Engineer: The target is a FeoA family protein from Aminobacterium.

Target sequence: MMPLSFVREGAVVKVENLAGGMSFRKRMAELGLLPGSVFTVLRTGGGPFLLKIGETRLALGQGVGNRIFVREI

Starting nanobody, numbered sequentially along the chain: EVQLVESGGGLVQAGGSLRLFCAASGFTYRTLVTAWLRQAPGKRREWVALIESDGTTRYAKSVKDRFTISRDNAKNTVSLQMNSLKPEDTAIYFCAKGDSYRGKFYISWGQGTQVTVSS

The predicted pose of the binder on its target:
Amino acid sequence: MMPLSFVREGAVVKVENLAGGMSFRKRMAELGLLPGSVFTVLRTGGGPFLLKIGETRLALGQGVGNRIFVREI
Amino acid sequence: EVQLVESGGGLVQAGGSLRLFCAASGFTYRTLVTAWLRQAPGKRREWVALIESDGTTRYAKSVKDRFTISRDNAKNTVSLQMNSLKPEDTAIYFCAKGDSYRGKFYISWGQGTQVTVSS
């Protein structure tokens, strides 16, 4: 289990927990990031975090990755 | 490039304490997060603790209330106080640092320091 910020590029991960208040968790859920969500980490360095969920690409702010805890699958 | 060096590892008896240090050298701009991770033999690397730029700390459930992460900005170090150590805490401990530089996020890893807890 690991903060998203420290996950290698190319990893397929599953969300285990969101460490934040209700507002943060609601915003993440609206983007499809809930416990149980599976996505591929496309980029972690040189810009925002870039994720792939199904056919959709999602960009997240750099500070957000410290509050999303994932497990590599 | 940021270089990270861990120190303070060693052999300790169960119930004992150790304090790990992570010293950063080289050019750094803005640290967003510093973390400790560990890897036991035959297991995947797991997260232990982190400290964010605003001082917020978070801990893995297995170490909560036994370990404390701290930051000394004057010395550019982060430490991990490990109390009530158990044989299950035996691992190589790594520090990792996420920095922002010109709007880009960069991750640096240390080489690791061995912690061995005997029964």

Analyst: Every structure and binding effect here is a model's prediction, presumably a sensible guess, and none is a measurement.

Engineer: The first step is R58L, in the binder's CDR2, where Arg58 rests against the target's Ala19 and Phe69. What happens?

Analyst: Predicted binding is essentially unchanged, so the starting sequence remains the working design. Leu58 keeps Phe69 but lets go of Ala19, and binder Glu52 leaves target Asn66. Leucine probably covers the ring about as well as arginine's hydrocarbon stem does.

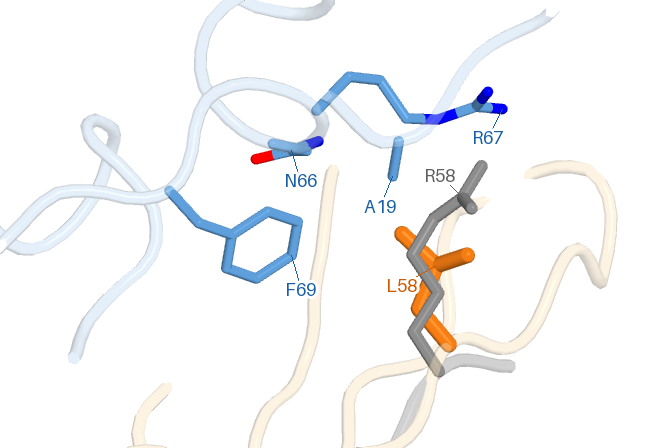
R58L, with the old side chain gray, the new one orange, and target Ala19, Asn66, Arg67 and Phe69 blue. In every panel, a dashed line is a polar contact in that particular model; the description keeps to bonds found in a majority of the models.

Engineer: What about L50F+F105R+I107S? Binder Leu50 touches target Pro3 and Phe69. In CDR3, Phe105 lies against target Ser5, Phe49 and Gln62, with a backbone hydrogen bond to Gly46, and Ile107 meets target Phe6.

Analyst: The combination is computed to be strongly unfavorable, and the binder can no longer be placed reliably. Disturbing several hydrophobic contacts at once is a plausible cause, though no single mutation can be blamed.

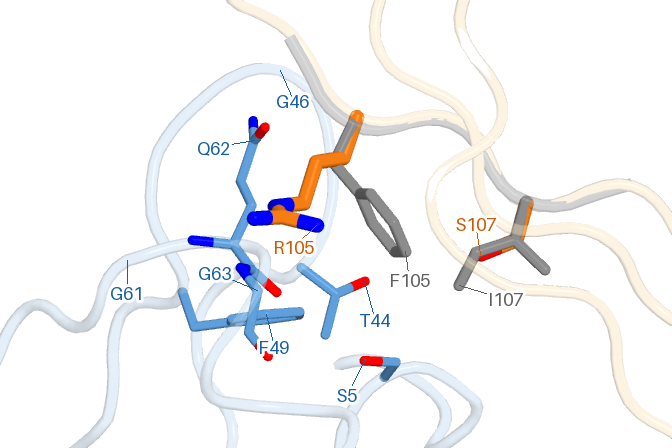
F105R and I107S overlaid on the earlier pose, near target Ser5, Phe49 and Gln62.

Engineer: And L50M+R58V+F105T? That changes both CDR2 residues on target Phe69, along with the ring against target Phe49.

Analyst: This variant is predicted to bind far more weakly, again with an uncertain placement. Like the previous step, it removes the ring at 105, but both also replace Leu50, so the cause stays open.

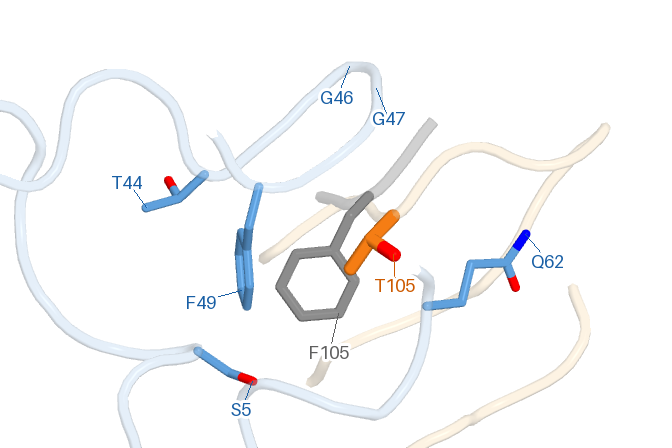
F105T beside target Ser5, Gly46, Phe49 and Gln62.

Engineer: How does I107Q fare, replacing the isoleucine that leans on target Phe6?

Analyst: It is computed to be favorable and enters the working design. Gln107 still lies against Phe6 and adds a hydrogen bond to the backbone of target Ser5. Glutamine seems to suit this spot because its stem preserves packing while its amide finds a polar partner.

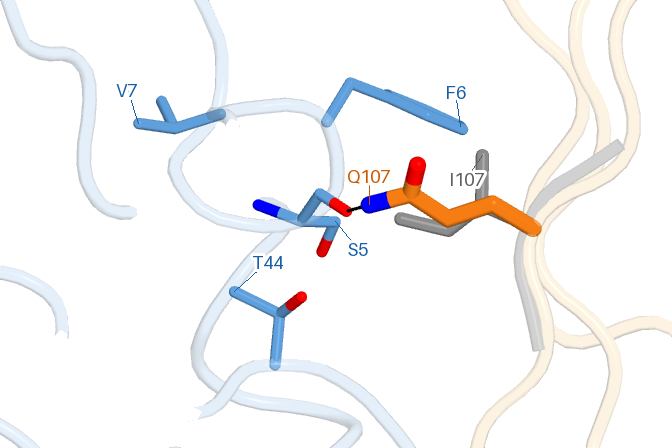
I107Q with target Ser5, Phe6, Val7 and Thr44.

Engineer: Next is L50I, at the leucine touching target Pro3 and Phe69. What does that do?

Analyst: It makes no appreciable difference to predicted binding, and Leu50 stays. Ile50 only grazes target Pro3, Asn66 and Phe69, which suggests that close packing from this position matters little.

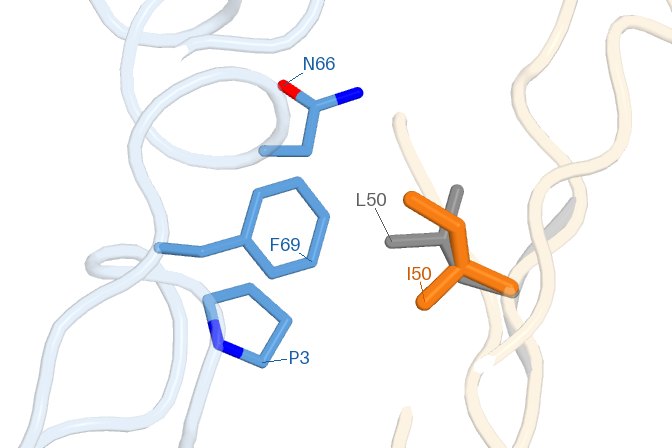
L50I near target Pro3, Asn66 and Phe69.

Engineer: What of S53G+R58L+F105Y? Binder Ser53 has no lasting contact, Arg58 meets target Ala19 and Phe69, and Phe105 sits against target Ser5, Phe49 and Gln62.

Analyst: The variant is predicted to bind more tightly, and all three mutations carry forward. Tyr105 keeps those neighbors, adds target Thr44 and hydrogen-bonds to the Ser5 backbone, while the Gly46 bond goes. Binder Gln107 gains a bond to the backbone of target Val7. Gly53 makes no steady contact and R58L was neutral alone, so the tyrosine hydroxyl is a plausible contributor, though it is not isolated.

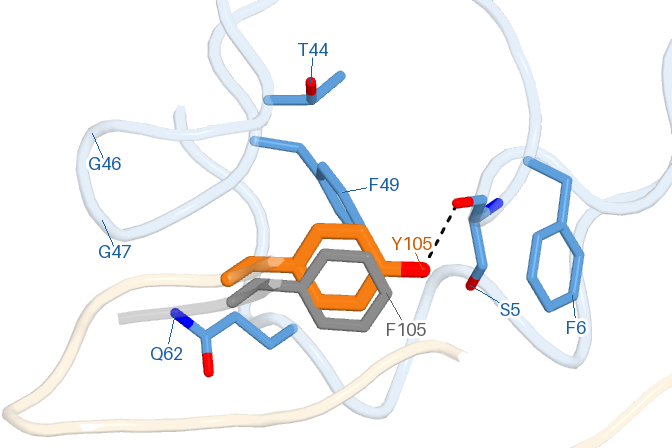
F105Y among target Ser5, Thr44, Phe49 and Gln62.

Engineer: Then comes K97W+Y105N. Binder Lys97 just brushes target Phe6, and Tyr105 has the packing and Ser5 bond you described. What is the result?

Analyst: Much weaker binding is predicted, with no dependable arrangement of the complex. Asparagine probably cannot fill the tyrosine's space, and tryptophan may crowd the area near Phe6. Either could be responsible.

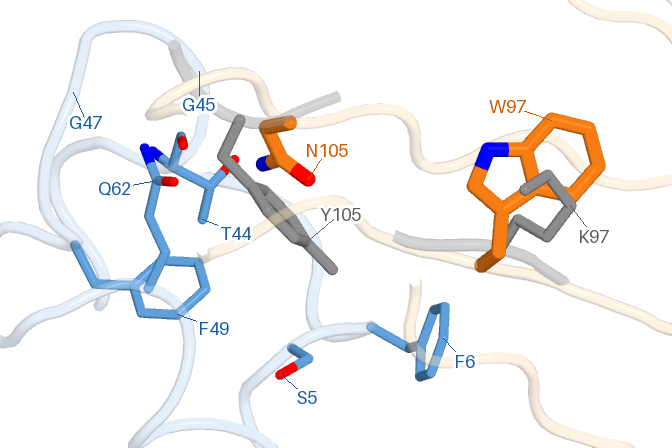
Y105N and K97W superimposed on the earlier pose, with target Ser5, Phe6, Phe49 and Gln62.

Engineer: How about A96M+G103T+K104L, all in CDR3? Ala96 touches target Phe6, the Gly103 backbone bonds to target Gln62, and Lys104 skims target Gly45, Gly47 and Gln62.

Analyst: Together they are computed to be highly unfavorable, and the placement is too uncertain to read contacts from. Methionine may be too large beside Phe6, or the loop may need a backbone shape that glycine adopts more easily than threonine.

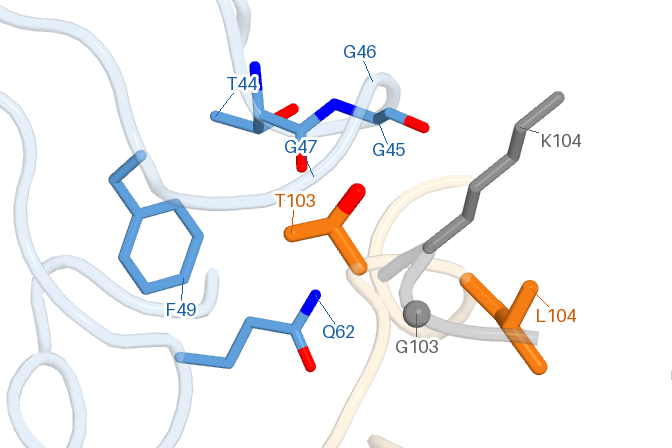
G103T and K104L laid over the earlier pose, beside target Gly45, Gly47 and Gln62.

Engineer: In CDR1, Val33 sits against target Phe6 and Asn66. What does V33Q do?

Analyst: It is predicted to bind much more weakly. Gln33 keeps both neighbors and even hydrogen-bonds to Asn66, but binder Leu50 and Leu58 lose target Phe69, and binder Arg44 comes near the like-charged target Arg71. The longer, polar side chain may shift the whole binder, costing more than new hydrogen bonds repay.

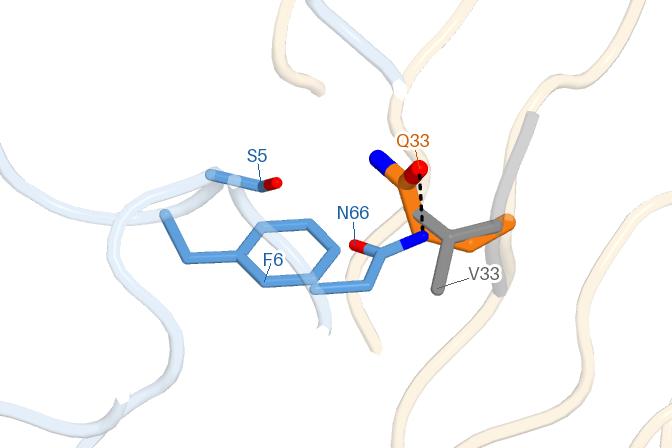
V33Q with target Ser5, Phe6 and Asn66.

Engineer: And V33I+T56Q? That is the same valine on Phe6 and Asn66, plus a CDR2 threonine that scarcely reaches target Arg67.

Analyst: This pair is computed to be strongly favorable and joins the working design. Ile33 extends its packing to target Pro3, which binder Leu50 gives up, and Gln56 hydrogen-bonds to Arg67. The backbone of binder Leu32 also gains a bond to Asn66. Isoleucine's extra carbon probably fills a small gap, while glutamine offers reach that threonine lacks.

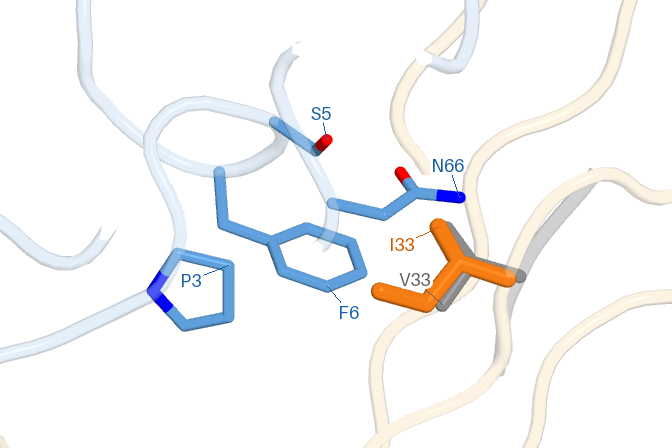
V33I against target Pro3, Ser5, Phe6 and Asn66.

Engineer: What follows from Q56T+Y105F? Binder Gln56 bonds to target Arg67, and Tyr105 to the backbone of target Ser5.

Analyst: The prediction is far weaker binding. Both hydrogen bonds vanish, although Phe105 still lies against target Ser5, Phe49 and Gln62 and recovers the backbone bond to Gly46. The polar tips appear to matter, but their shares cannot be separated here.

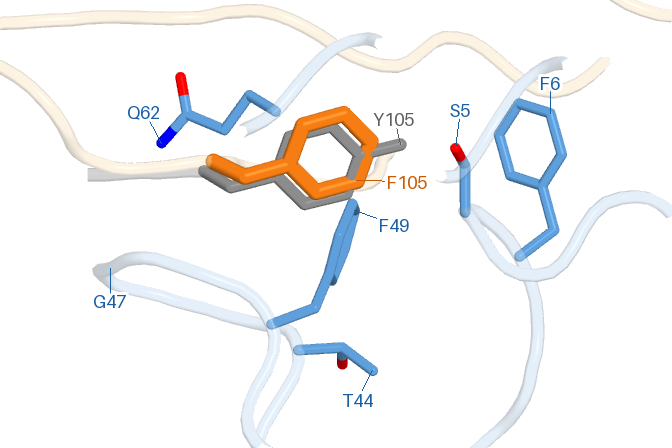
Y105F near target Ser5, Phe49 and Gln62.

Engineer: What about I33V alone, at the isoleucine spanning target Pro3, Phe6 and Asn66?

Analyst: That is computed to be unfavorable, so Ile33 stays. Valine loses Pro3, which binder Leu50 picks up again, and the bond from binder Leu32 to Asn66 disappears. This isolates a benefit of isoleucine, probably a snugger fit.

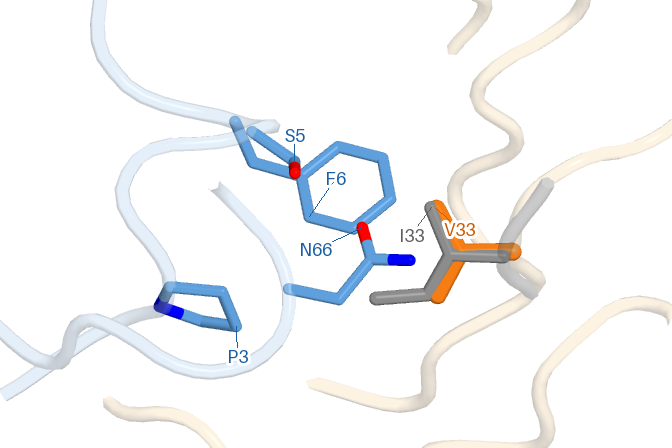
I33V beside target Pro3, Phe6 and Asn66.

Engineer: Ser100 in CDR3 hydrogen-bonds to target Gln62. How does S100L come out?

Analyst: The variant is predicted to bind more weakly. Leu100 still touches Gln62, but its side chain cannot hydrogen-bond, and nonpolar contact seems a poor substitute beside an amide.

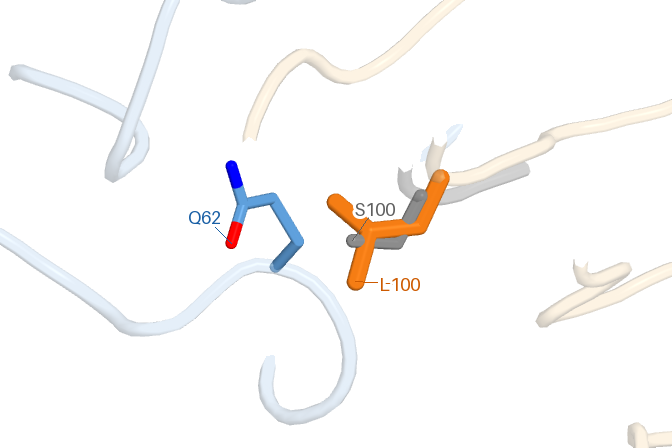
S100L next to target Gln62.

Engineer: And I33V+Q56T+Q107K? Binder Ile33 covers target Pro3, Phe6 and Asn66, and Gln56 bonds to target Arg67. Binder Gln107 rests on Phe6 and bonds to the target backbone at Ser5 and Val7.

Analyst: The set is computed to be very unfavorable. Val33 loses Pro3 and Thr56 loses the Arg67 bond. Lys107 keeps Phe6 and Val7 but trades Ser5 for a bond to target Thr44. Since I33V carries a cost alone and Gln56 also goes, lysine's own effect is unclear.

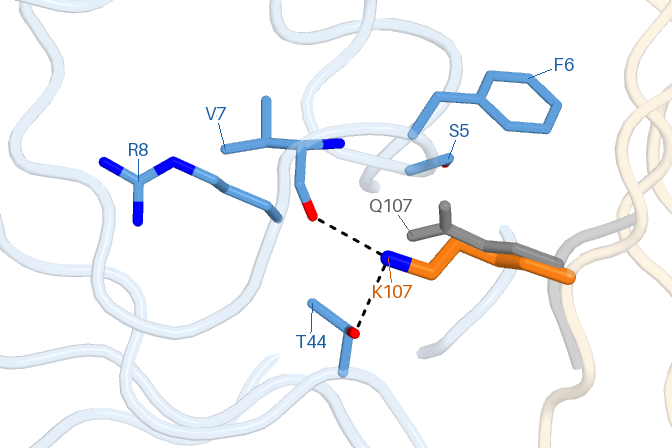
Q107K with target Ser5, Phe6, Val7 and Thr44.

Engineer: What does L58R+S100T give? Binder Leu58 now lies against target Arg67 and Phe69, and Ser100 bonds to target Gln62.

Analyst: Binding is predicted to weaken. Thr100 keeps the bond, whereas Arg58 trades its packing for target Ala19 and brings a positive charge close to Arg67. Repulsion could contribute, but arginine and leucine were comparable in the starting design, so any penalty would depend on the changed surroundings. Threonine may also play a part.

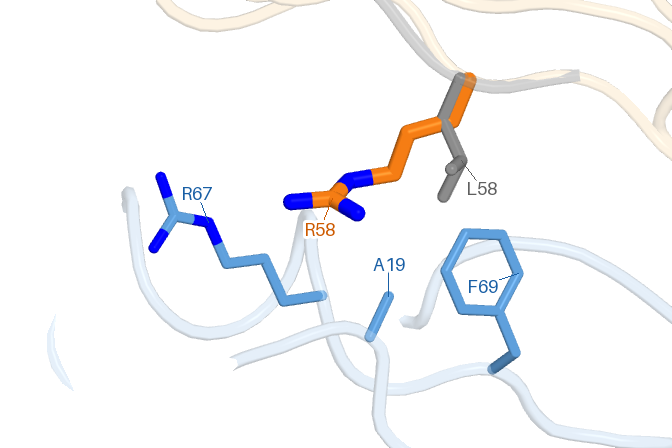
L58R near target Ala19, Arg67 and Phe69.

Engineer: How does I33F do, in place of the isoleucine on target Pro3, Phe6 and Asn66?

Analyst: It is computed to be severely unfavorable, and no trustworthy pose emerges. The space that accommodates isoleucine is probably too small for a rigid aromatic ring.

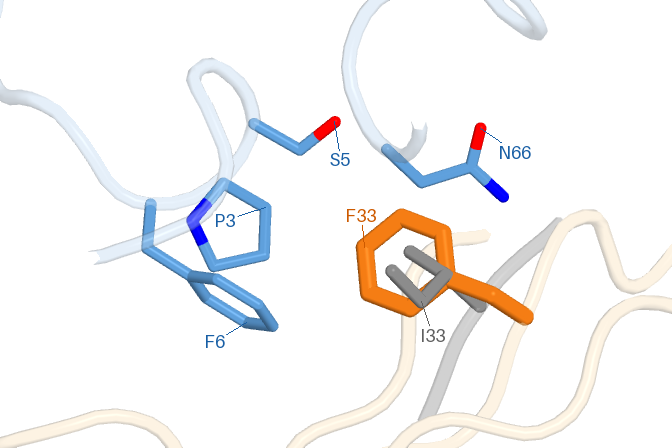
I33F with target Pro3, Ser5, Phe6 and Asn66.

Engineer: And L32V? Leu32 in CDR1 touches target Gln62, and its backbone bonds to target Asn66.

Analyst: Predicted binding stays about level, and the working design keeps Leu32. Val32 retains the backbone bond and loses the Gln62 contact, which therefore seems to add little.

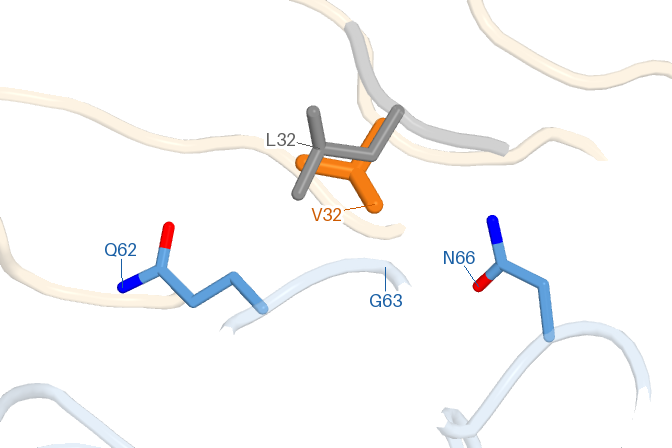
L32V beside target Gln62, Gly63 and Asn66.

Engineer: Which design comes out best overall?

Analyst: The working design carrying V33I+S53G+T56Q+R58L+F105Y+I107Q. It is predicted to bind far more tightly than the start, with a confidently modelled interface.

Its sequence is: EVQLVESGGGLVQAGGSLRLFCAASGFTYRTLITAWLRQAPGKRREWVALIEGDGQTLYAKSVKDRFTISRDNAKNTVSLQMNSLKPEDTAIYFCAKGDSYRGKYYQSWGQGTQVTVSS

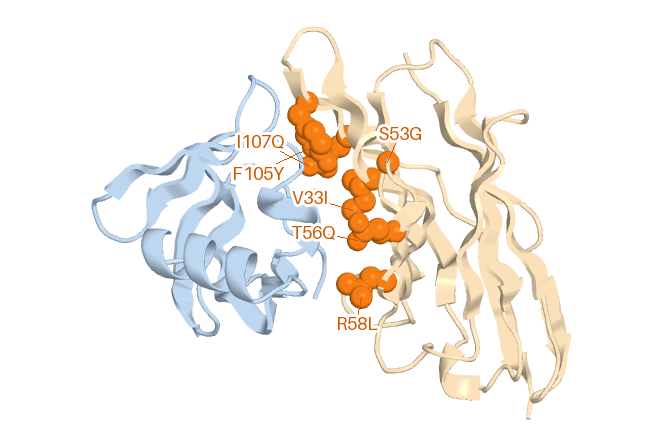
The whole final complex, with the target pale blue, the binder pale orange and the side chains that differ from the start as orange spheres.

Engineer: So what does this target want from a binder?

Analyst: The predictions favor a closely fitted hydrophobic center. Target Phe6 is surrounded by binder Ile33, Ala35, Ala96, Gln107 and Trp109, while binder Trp47, Leu50 and Leu58 cover target Phe69. Position 33 is selective: isoleucine is preferred to valine, and glutamine and phenylalanine are strongly disfavored.

Around that center, they favor side chains that reach hydrogen-bond partners. Binder Gln107 and probably Tyr105 serve well by combining packing with bonds to the target backbone around Ser5. Position 100 prefers serine to leucine beside target Gln62, and Gln56 reaches target Arg67, which also forms a salt bridge with binder Glu52. Positions 32 and 50 tolerate the similar aliphatic residues tried there.

The predictions argue against bulk or polarity at 33 and against giving up those side-chain hydrogen bonds. Less certainly, because the mutations came in groups, they also discourage removing the ring at 105, enlarging Ala96 or Gly103, and placing a positive charge beside target Arg67.